# Antibody mutations against a DUF2007 domain-containing protein

The target, a DUF2007 domain-containing protein from unclassified Ammoniphilus: MLQRLWQKWDWDSSRLWCIIYIDSNTFRRDRVGEILRDAGVLVKSSEEHLFVTQEQYDQALVVLKHHGY

The starting antibody Fv, with heavy and light chains each numbered sequentially: VH: QVQLVQSGAEVKKPGESLKISCKGSGYTFDLKNVGWVRQKPGKGLEWVGIIFFITNVKRYSPSFQGLVTFSADKSSSTAYLQWSSLQASDTAIYYCARLELRPPFKGLDVWGQGTTVTVSS VL: QSVLTQPPSASGTPGQRVTISCSGGSSKIGSFYVNWYQQLPATAPKLLIYNNNQRPSGVSDRFSGSKSGTSASLAISGLQSVDEADYFCAALDIEEIYTLFGGGTKLTVL

Backbone model:
Amino acid sequence: MLQRLWQKWDWDSSRLWCIIYIDSNTFRRDRVGEILRDAGVLVKSSEEHLFVTQEQYDQALVVLKHHGY
Amino acid sequence: QVQLVQSGAEVKKPGESLKISCKGSGYTFDLKNVGWVRQKPGKGLEWVGIIFFITNVKRYSPSFQGLVTFSADKSSSTAYLQWSSLQASDTAIYYCARLELRPPFKGLDVWGQGTTVTVSS
Amino acid sequence: QSVLTQPPSASGTPGQRVTISCSGGSSKIGSFYVNWYQQLPATAPKLLIYNNNQRPSGVSDRFSGSKSGTSASLAISGLQSVDEADYFCAALDIEEIYTLFGGGTKLTVL
């Protein structure tokens, strides 16, 4: 069986993404992203926004609260 | 310095269950996650998946979904890889490793010594 | 069944410079951080290069990495017999929290 080199590893393309954090400061936004990823939360960044999946939204809030956000 | 120490070699028969461990130790760094990597005899490295201690989040490679189970004990910094019914094709060395996700993004930077699992009749 | 393609073997003589290629498909998630691992016989893999071209502390400057487009390369200068090992590229996707390995390259020092 031949596997294409560009085939992406994507087992859930129907995921919904929600804004979890907004900040125009790149340093602060990146720090929040690091905190979430260290906890196993999927994070996307676009413009001034960080997004997490709907599935992990409540978990992400708990993680951020523990870090003073 | 974080070290990852894995449980000893296993020789099993098809259909048997197995649970192997990966224990983190070190004074200066918290272990946040443990990733698992399989290497079949004479073959390359394959990503199995990862577990996070704080949230118990588990992410399996699609090839391993439903074939293995991750678990963790945060208090002992120990992660486990588990099979409910081993097959001969599970014969491999299983490594644990830490995935560093912060800049500068070192990825799998600390590795355990590997646990050899042999499944034969 | 690797997404990343490496030559299965490479060779050189002591003192030579050898390169090992790693070519992968791109995806809509774009850039990956490329790592290289050295696996000496009967040992665990060791991080050799991370973030495309960075060396961890304790790794000789004879090892260097580069990335261009969807390809990456590991170069080993001043080749030594102790460099005989398997070398794996790996792509790190921090957004999806996964890594993929190339098929590996067996380096022989002649």

All structures and binding effects described here are computed predictions, not measurements.

1. Is predicted binding enhanced by light S27T/E95D? Result: No, it is essentially unaltered, and the parent sequence stays. Light Asp95 forms a salt bridge with target Arg37 and rests against Lys44, both of which Glu95 only grazes. Light Thr27 makes no lasting contact. The pose shifts and light Tyr98 leaves target Trp9, perhaps offsetting the new bridge.

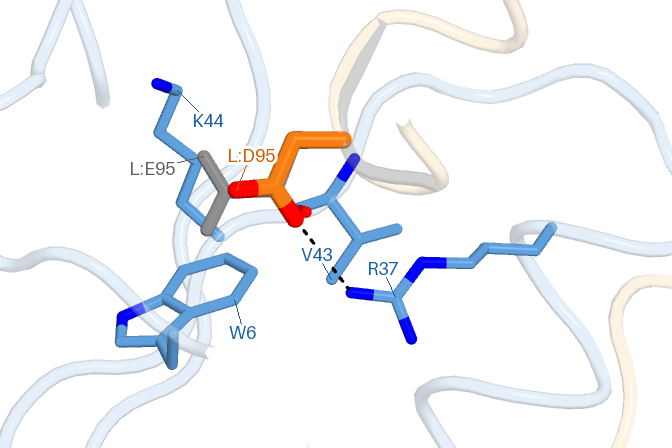
Light E95D near target Arg37 and Lys44, with the old binder overlaid on the new pose (old side chain gray, new orange, target blue). Each close-up shows one of several predicted models, with close polar atoms joined by dashes; a bond that most other predictions lack is treated as absent in the text.

2. Does heavy K32Y/T55Y undermine the parent sequence's predicted binding? Result: Yes, severely, and both mutations are dropped. In the parent, heavy Lys32 forms a salt bridge with target Asp38, while heavy Thr55 hydrogen-bonds to the Ala39 backbone and touches Gln59. The variant cannot be placed reliably, so lost charge and added bulk are only possible explanations.

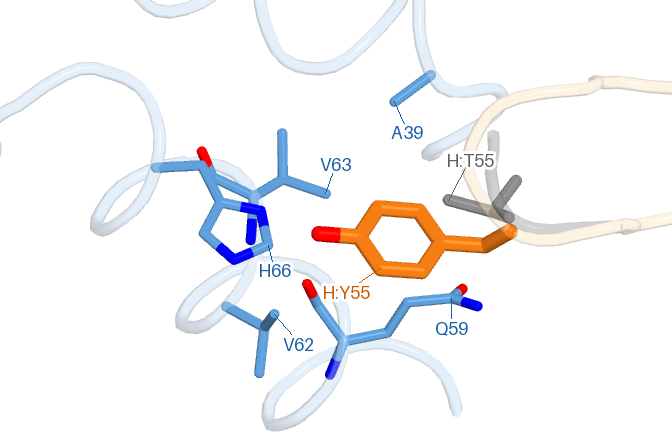
Heavy T55Y near target Ala39 and Gln59, overlaid on the earlier pose.

3. In what direction, if any, would heavy L101E with light E96Q move predicted binding? Result: Sharply downward, so neither is kept. Neutral Gln cannot reproduce light Glu96's salt bridge with target Arg15. Heavy Glu101 also brings negative charge where Leu101 brushes target Arg37 and Asp38. Either could matter, but there is no trustworthy pose to check.

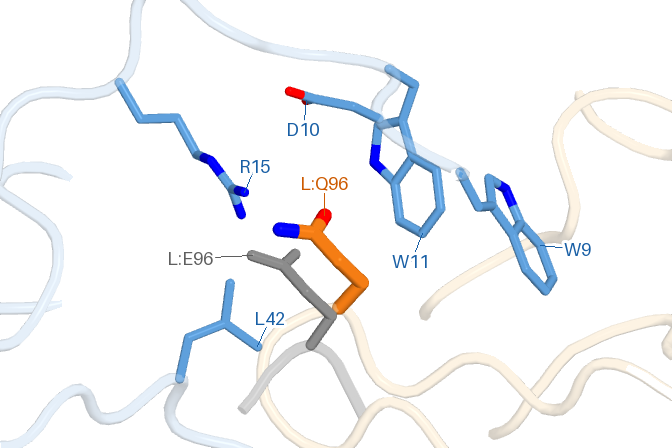
Light E96Q near target Arg15, overlaid on the earlier pose.

4. Is modelled binding enhanced by light K28S/Y98V? Result: No, it is much the same, and the parent stands. Light Lys28 has no stable contact, and Ser28 merely skims target Leu5. Light Val98 lies against target Trp9 as Tyr98 does, suggesting that this contact needs no aromatic ring from the antibody.

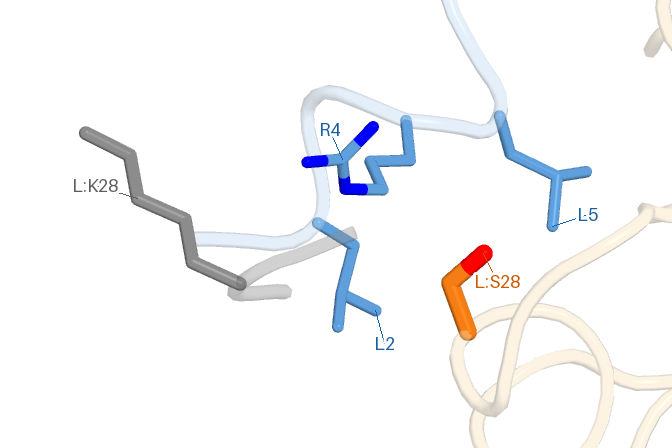
Light K28S near target Leu5, with the old binder overlaid on the new pose.

5. Does heavy F52W/P103I undermine predicted binding? Result: No, it builds on it and becomes the parent sequence. Heavy Trp52 keeps Phe52's contacts with target Ala39 and Gly40, and trades packing at Asp38 for a hydrogen bond to the Arg37 backbone. Heavy Pro103 leans on target Glu34, whereas Ile103 reaches Asp30 and hydrogen-bonds to Glu34 through its backbone, plausibly using the amide hydrogen that proline lacks. As the pose shifts, heavy Phe105 meets target Arg37 and heavy Glu100 moves away from like-charged Asp38, though light Ile94 and Ile97 each lose a contact.

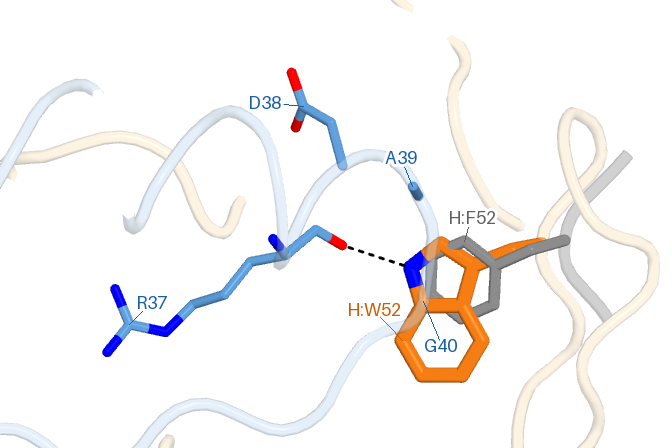
Heavy F52W beside target Arg37, Asp38, Ala39 and Gly40.

6. Which way, if any, would heavy V57T/I103Y move computed binding? Result: Downward, and the pair is discarded. Heavy Thr57 sits closer against target Gly40 than Val57 does. However, heavy Tyr103 only grazes target Glu34, giving up Ile103's backbone hydrogen bond and Asp30 contact, and heavy Phe105 leaves Arg37. These CDR-H3 losses probably outweigh the small gains elsewhere.

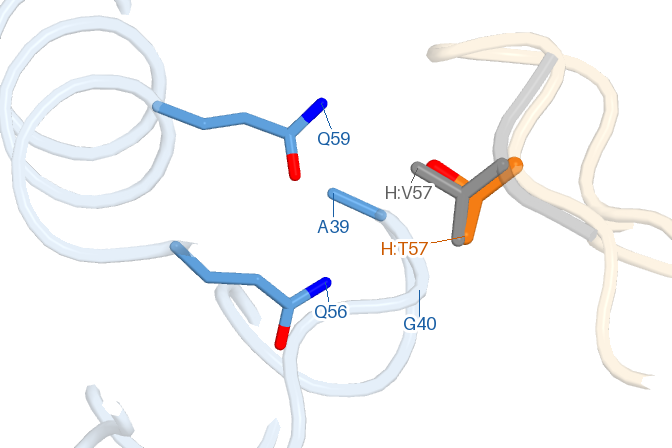
Heavy V57T near target Ala39, Gly40 and Gln59.

7. Is predicted binding enhanced by heavy L101N with light I29Y? Result: No, it is greatly diminished, and the parent is retained. Heavy Leu101 now packs against target Arg37, whose long side chain may suit leucine better than polar asparagine. Light Ile29 scarcely reaches target Trp9. The variant's pose is too uncertain to show which mutation is responsible.

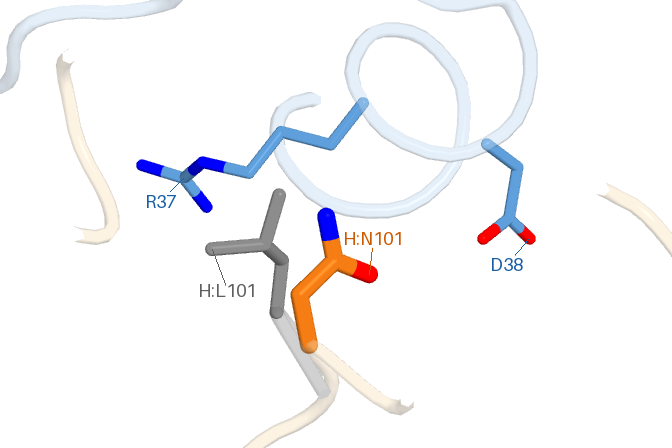
Heavy L101N near target Arg37 and Asp38.

8. Does light D93S/Y98I undermine modelled binding? Result: No, it keeps pace, without replacing the parent. Neither Asp nor Ser at light 93 engages the target consistently. Light Tyr98 rests on target Trp6 and Lys8, while Ile98 has no regular partner, so those contacts appear dispensable.

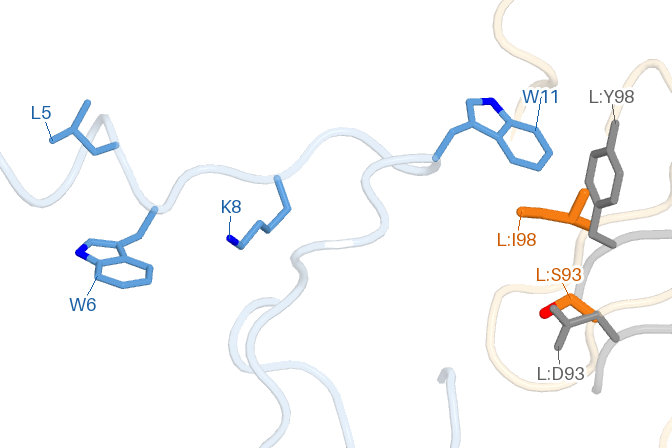
Light D93S/Y98I with target Leu5, Trp6, Lys8 and Trp11.

9. In what direction, if any, would heavy R59W/L101N move predicted binding? Result: Steeply downward, and neither carries forward. Heavy Arg59 lies against target Leu42 and near like-charged Arg15. Tryptophan removes that repulsion but adds bulk, and no dependable pose emerges. This trial shares heavy L101N with trial 7, making loss of leucine beside target Arg37 a suspect, though it is never tested alone.

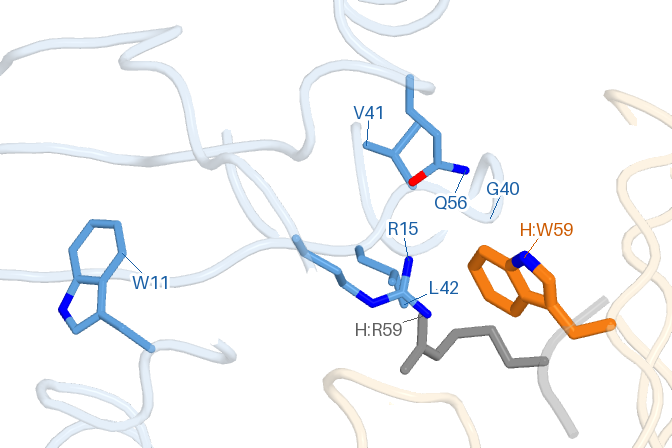
Heavy R59W near target Arg15 and Leu42.

10. Is computed binding enhanced by heavy W52F/I54E? Result: Yes, enhanced, and this becomes the parent sequence. Heavy Ile54 hardly reaches target Asp38, but Glu54 packs against Ala39 and hydrogen-bonds to His67, a suitable partner for a carboxylate. Restored heavy Phe52 covers target Asp38, Ala39 and Gly40 without Trp52's hydrogen bond, which therefore seems unnecessary. In the shifted pose, light Ile97 regains target Gly40, light Glu96 leaves like-charged Asp12, and heavy Phe105 loses Arg37.

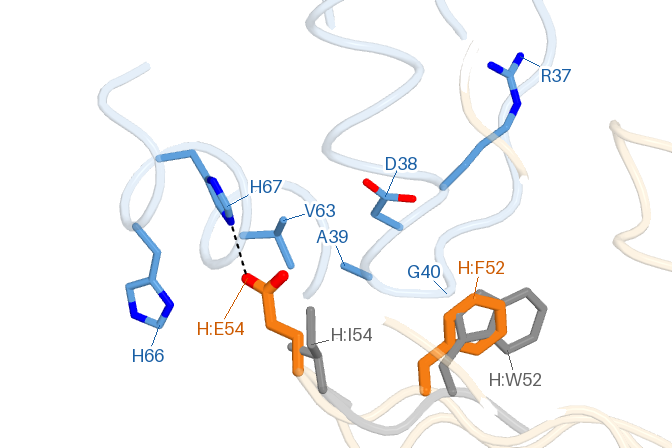
Heavy W52F/I54E with target Asp38, Ala39, Gly40 and His67.

11. Does heavy F52M with light Y98M undermine predicted binding? Result: Yes, badly, so both are set aside. In the parent, heavy Phe52 covers target Asp38 to Gly40 and light Tyr98 contacts Trp9. The variant has no reliable placement. Since light 98 tolerates Val and Ile, losing the flat ring at heavy 52 is the likelier cause.

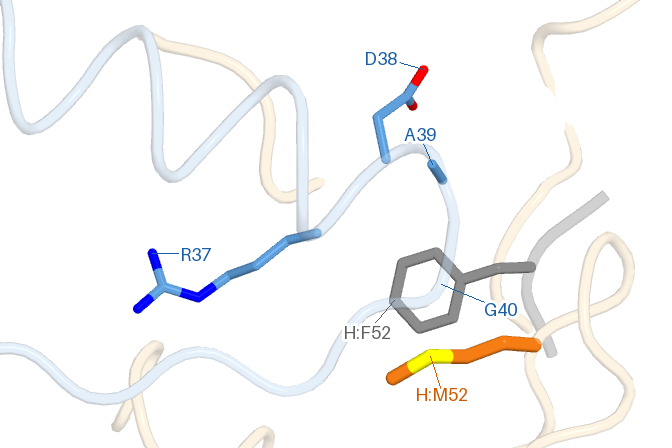
Heavy F52M near target Asp38, Ala39 and Gly40.

12. Where, if anywhere, would heavy T55L with light Y98R move modelled binding? Result: It stays put, as does the parent. Heavy Leu55 gives up threonine's hydrogen bond to target Ala39 but extends its packing to Val63. Light Arg98 keeps the target Trp9 contact, adding a hydrogen bond to its backbone and a salt bridge with Asp10. Meanwhile the pose shifts, separating heavy Glu54 from target His67 and heavy Arg102 from Asp38. Gains and losses apparently cancel.

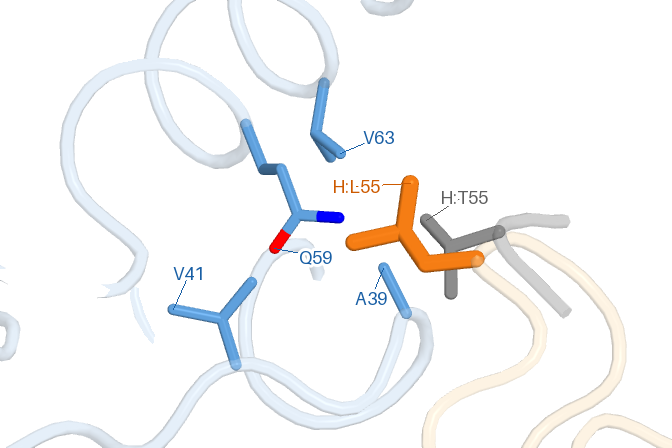
Heavy T55L near target Ala39, Gln59 and Val63.

13. Is predicted binding enhanced by heavy V57I with light V34F? Result: Yes, it improves, and both enter the parent sequence. Heavy Ile57 keeps valine's contact with target Gly40 and, with one more carbon, reaches Gln59. Heavy Phe105 also returns to target Arg37. Light 34 has no persistent target contact before or after, so any contribution from it is presumably indirect.

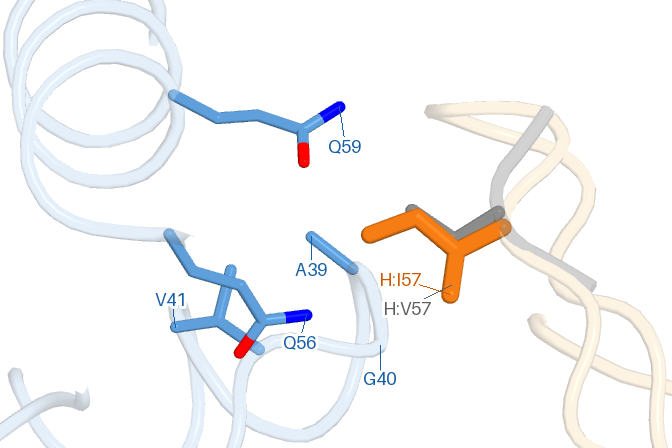
Heavy V57I near target Gly40 and Gln59.

14. Does heavy K32H/I57M undermine computed binding? Result: Yes, drastically, and the parent is kept. Heavy Lys32 lies against target Asp38, and histidine is shorter and mostly uncharged. Flexible methionine may also fit target Gly40 and Gln59 less well than branched heavy Ile57. Without a credible pose, both explanations remain tentative.

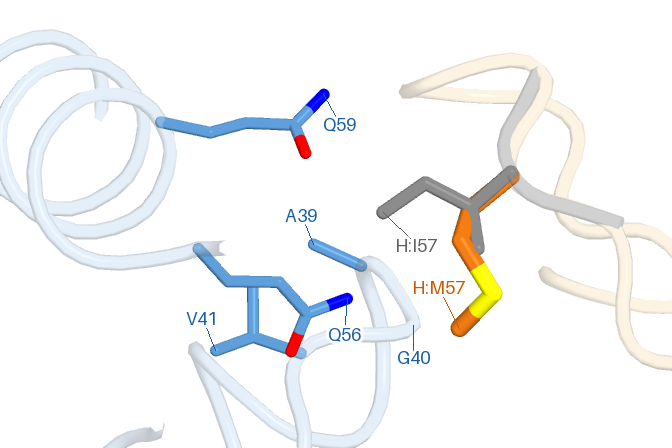
Heavy I57M near target Gly40 and Gln59, overlaid on the earlier pose.

15. In what direction, if any, would light I94V/Y98H move predicted binding? Result: Neither up nor down, so it is not adopted. Light Val94 settles against target Arg37 and light His98 against Trp9, where Ile94 and Tyr98 make only glancing contact. Heavy Arg102, however, comes near like-charged target Arg31, possibly cancelling any benefit.

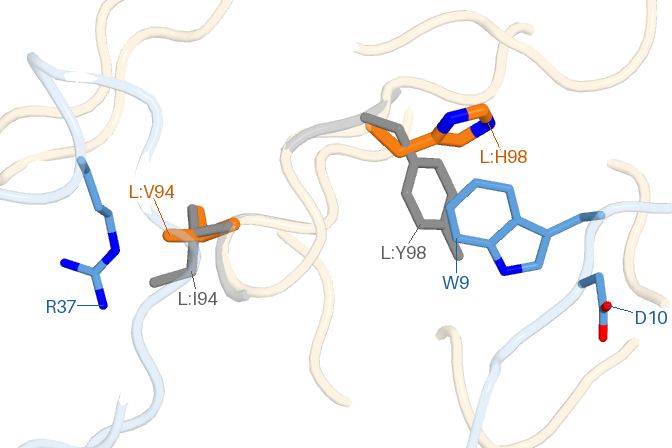
Light I94V/Y98H with target Trp9, Asp10 and Arg37.

The best design comes from trial 13 and carries heavy I54E/V57I/P103I with light V34F. Its interface is confidently modelled, and its predicted binding is far better than the starting design's.

Final sequence: VH: QVQLVQSGAEVKKPGESLKISCKGSGYTFDLKNVGWVRQKPGKGLEWVGIIFFETNIKRYSPSFQGLVTFSADKSSSTAYLQWSSLQASDTAIYYCARLELRIPFKGLDVWGQGTTVTVSS VL: QSVLTQPPSASGTPGQRVTISCSGGSSKIGSFYFNWYQQLPATAPKLLIYNNNQRPSGVSDRFSGSKSGTSASLAISGLQSVDEADYFCAALDIEEIYTLFGGGTKLTVL

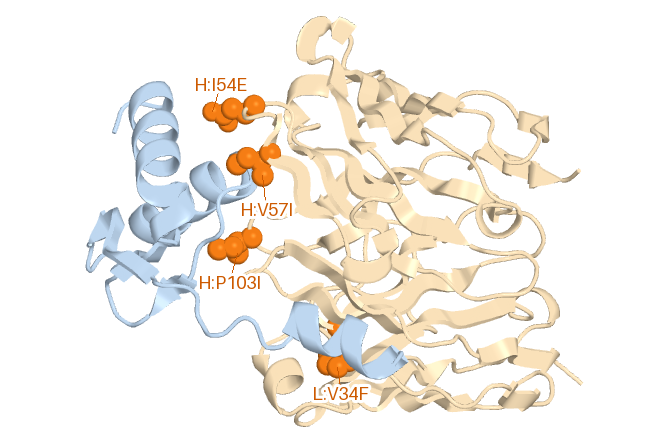
The whole final complex, with the target pale blue, the binder pale orange and side chains that differ from the start as orange spheres.

The predictions favor a binder centred on target Arg37 to Gly40, though every trial pairs two mutations, so individual preferences are inferences. In CDR-H2, they favor an aromatic ring at heavy 52 over target Asp38 to Gly40, Glu at heavy 54 for His67, and Ile at heavy 57 against Gly40 and Gln59. Heavy 55 accommodates Thr or Leu beside target Ala39.

In CDR-H3, they favor heavy Leu101 and Phe105 against target Arg37, and heavy Ile103 against Asp30 with its backbone bonded to Glu34. Complementary charges appear worth keeping: heavy Lys32 and Arg102 by target Asp38, and light Glu96 by Arg15. Light Ile97 adds nonpolar cover over target Gly40 and Leu42.

The predictions discourage polar replacements for heavy Leu101, removing the charge at heavy 32 or light 96, Met at heavy 52 or 57, Thr at heavy 57, and large rings at heavy 55, 59 or 103. Light 98 accepts varied side chains, but extra contacts around target Trp9 bring no net predicted gain in these trials.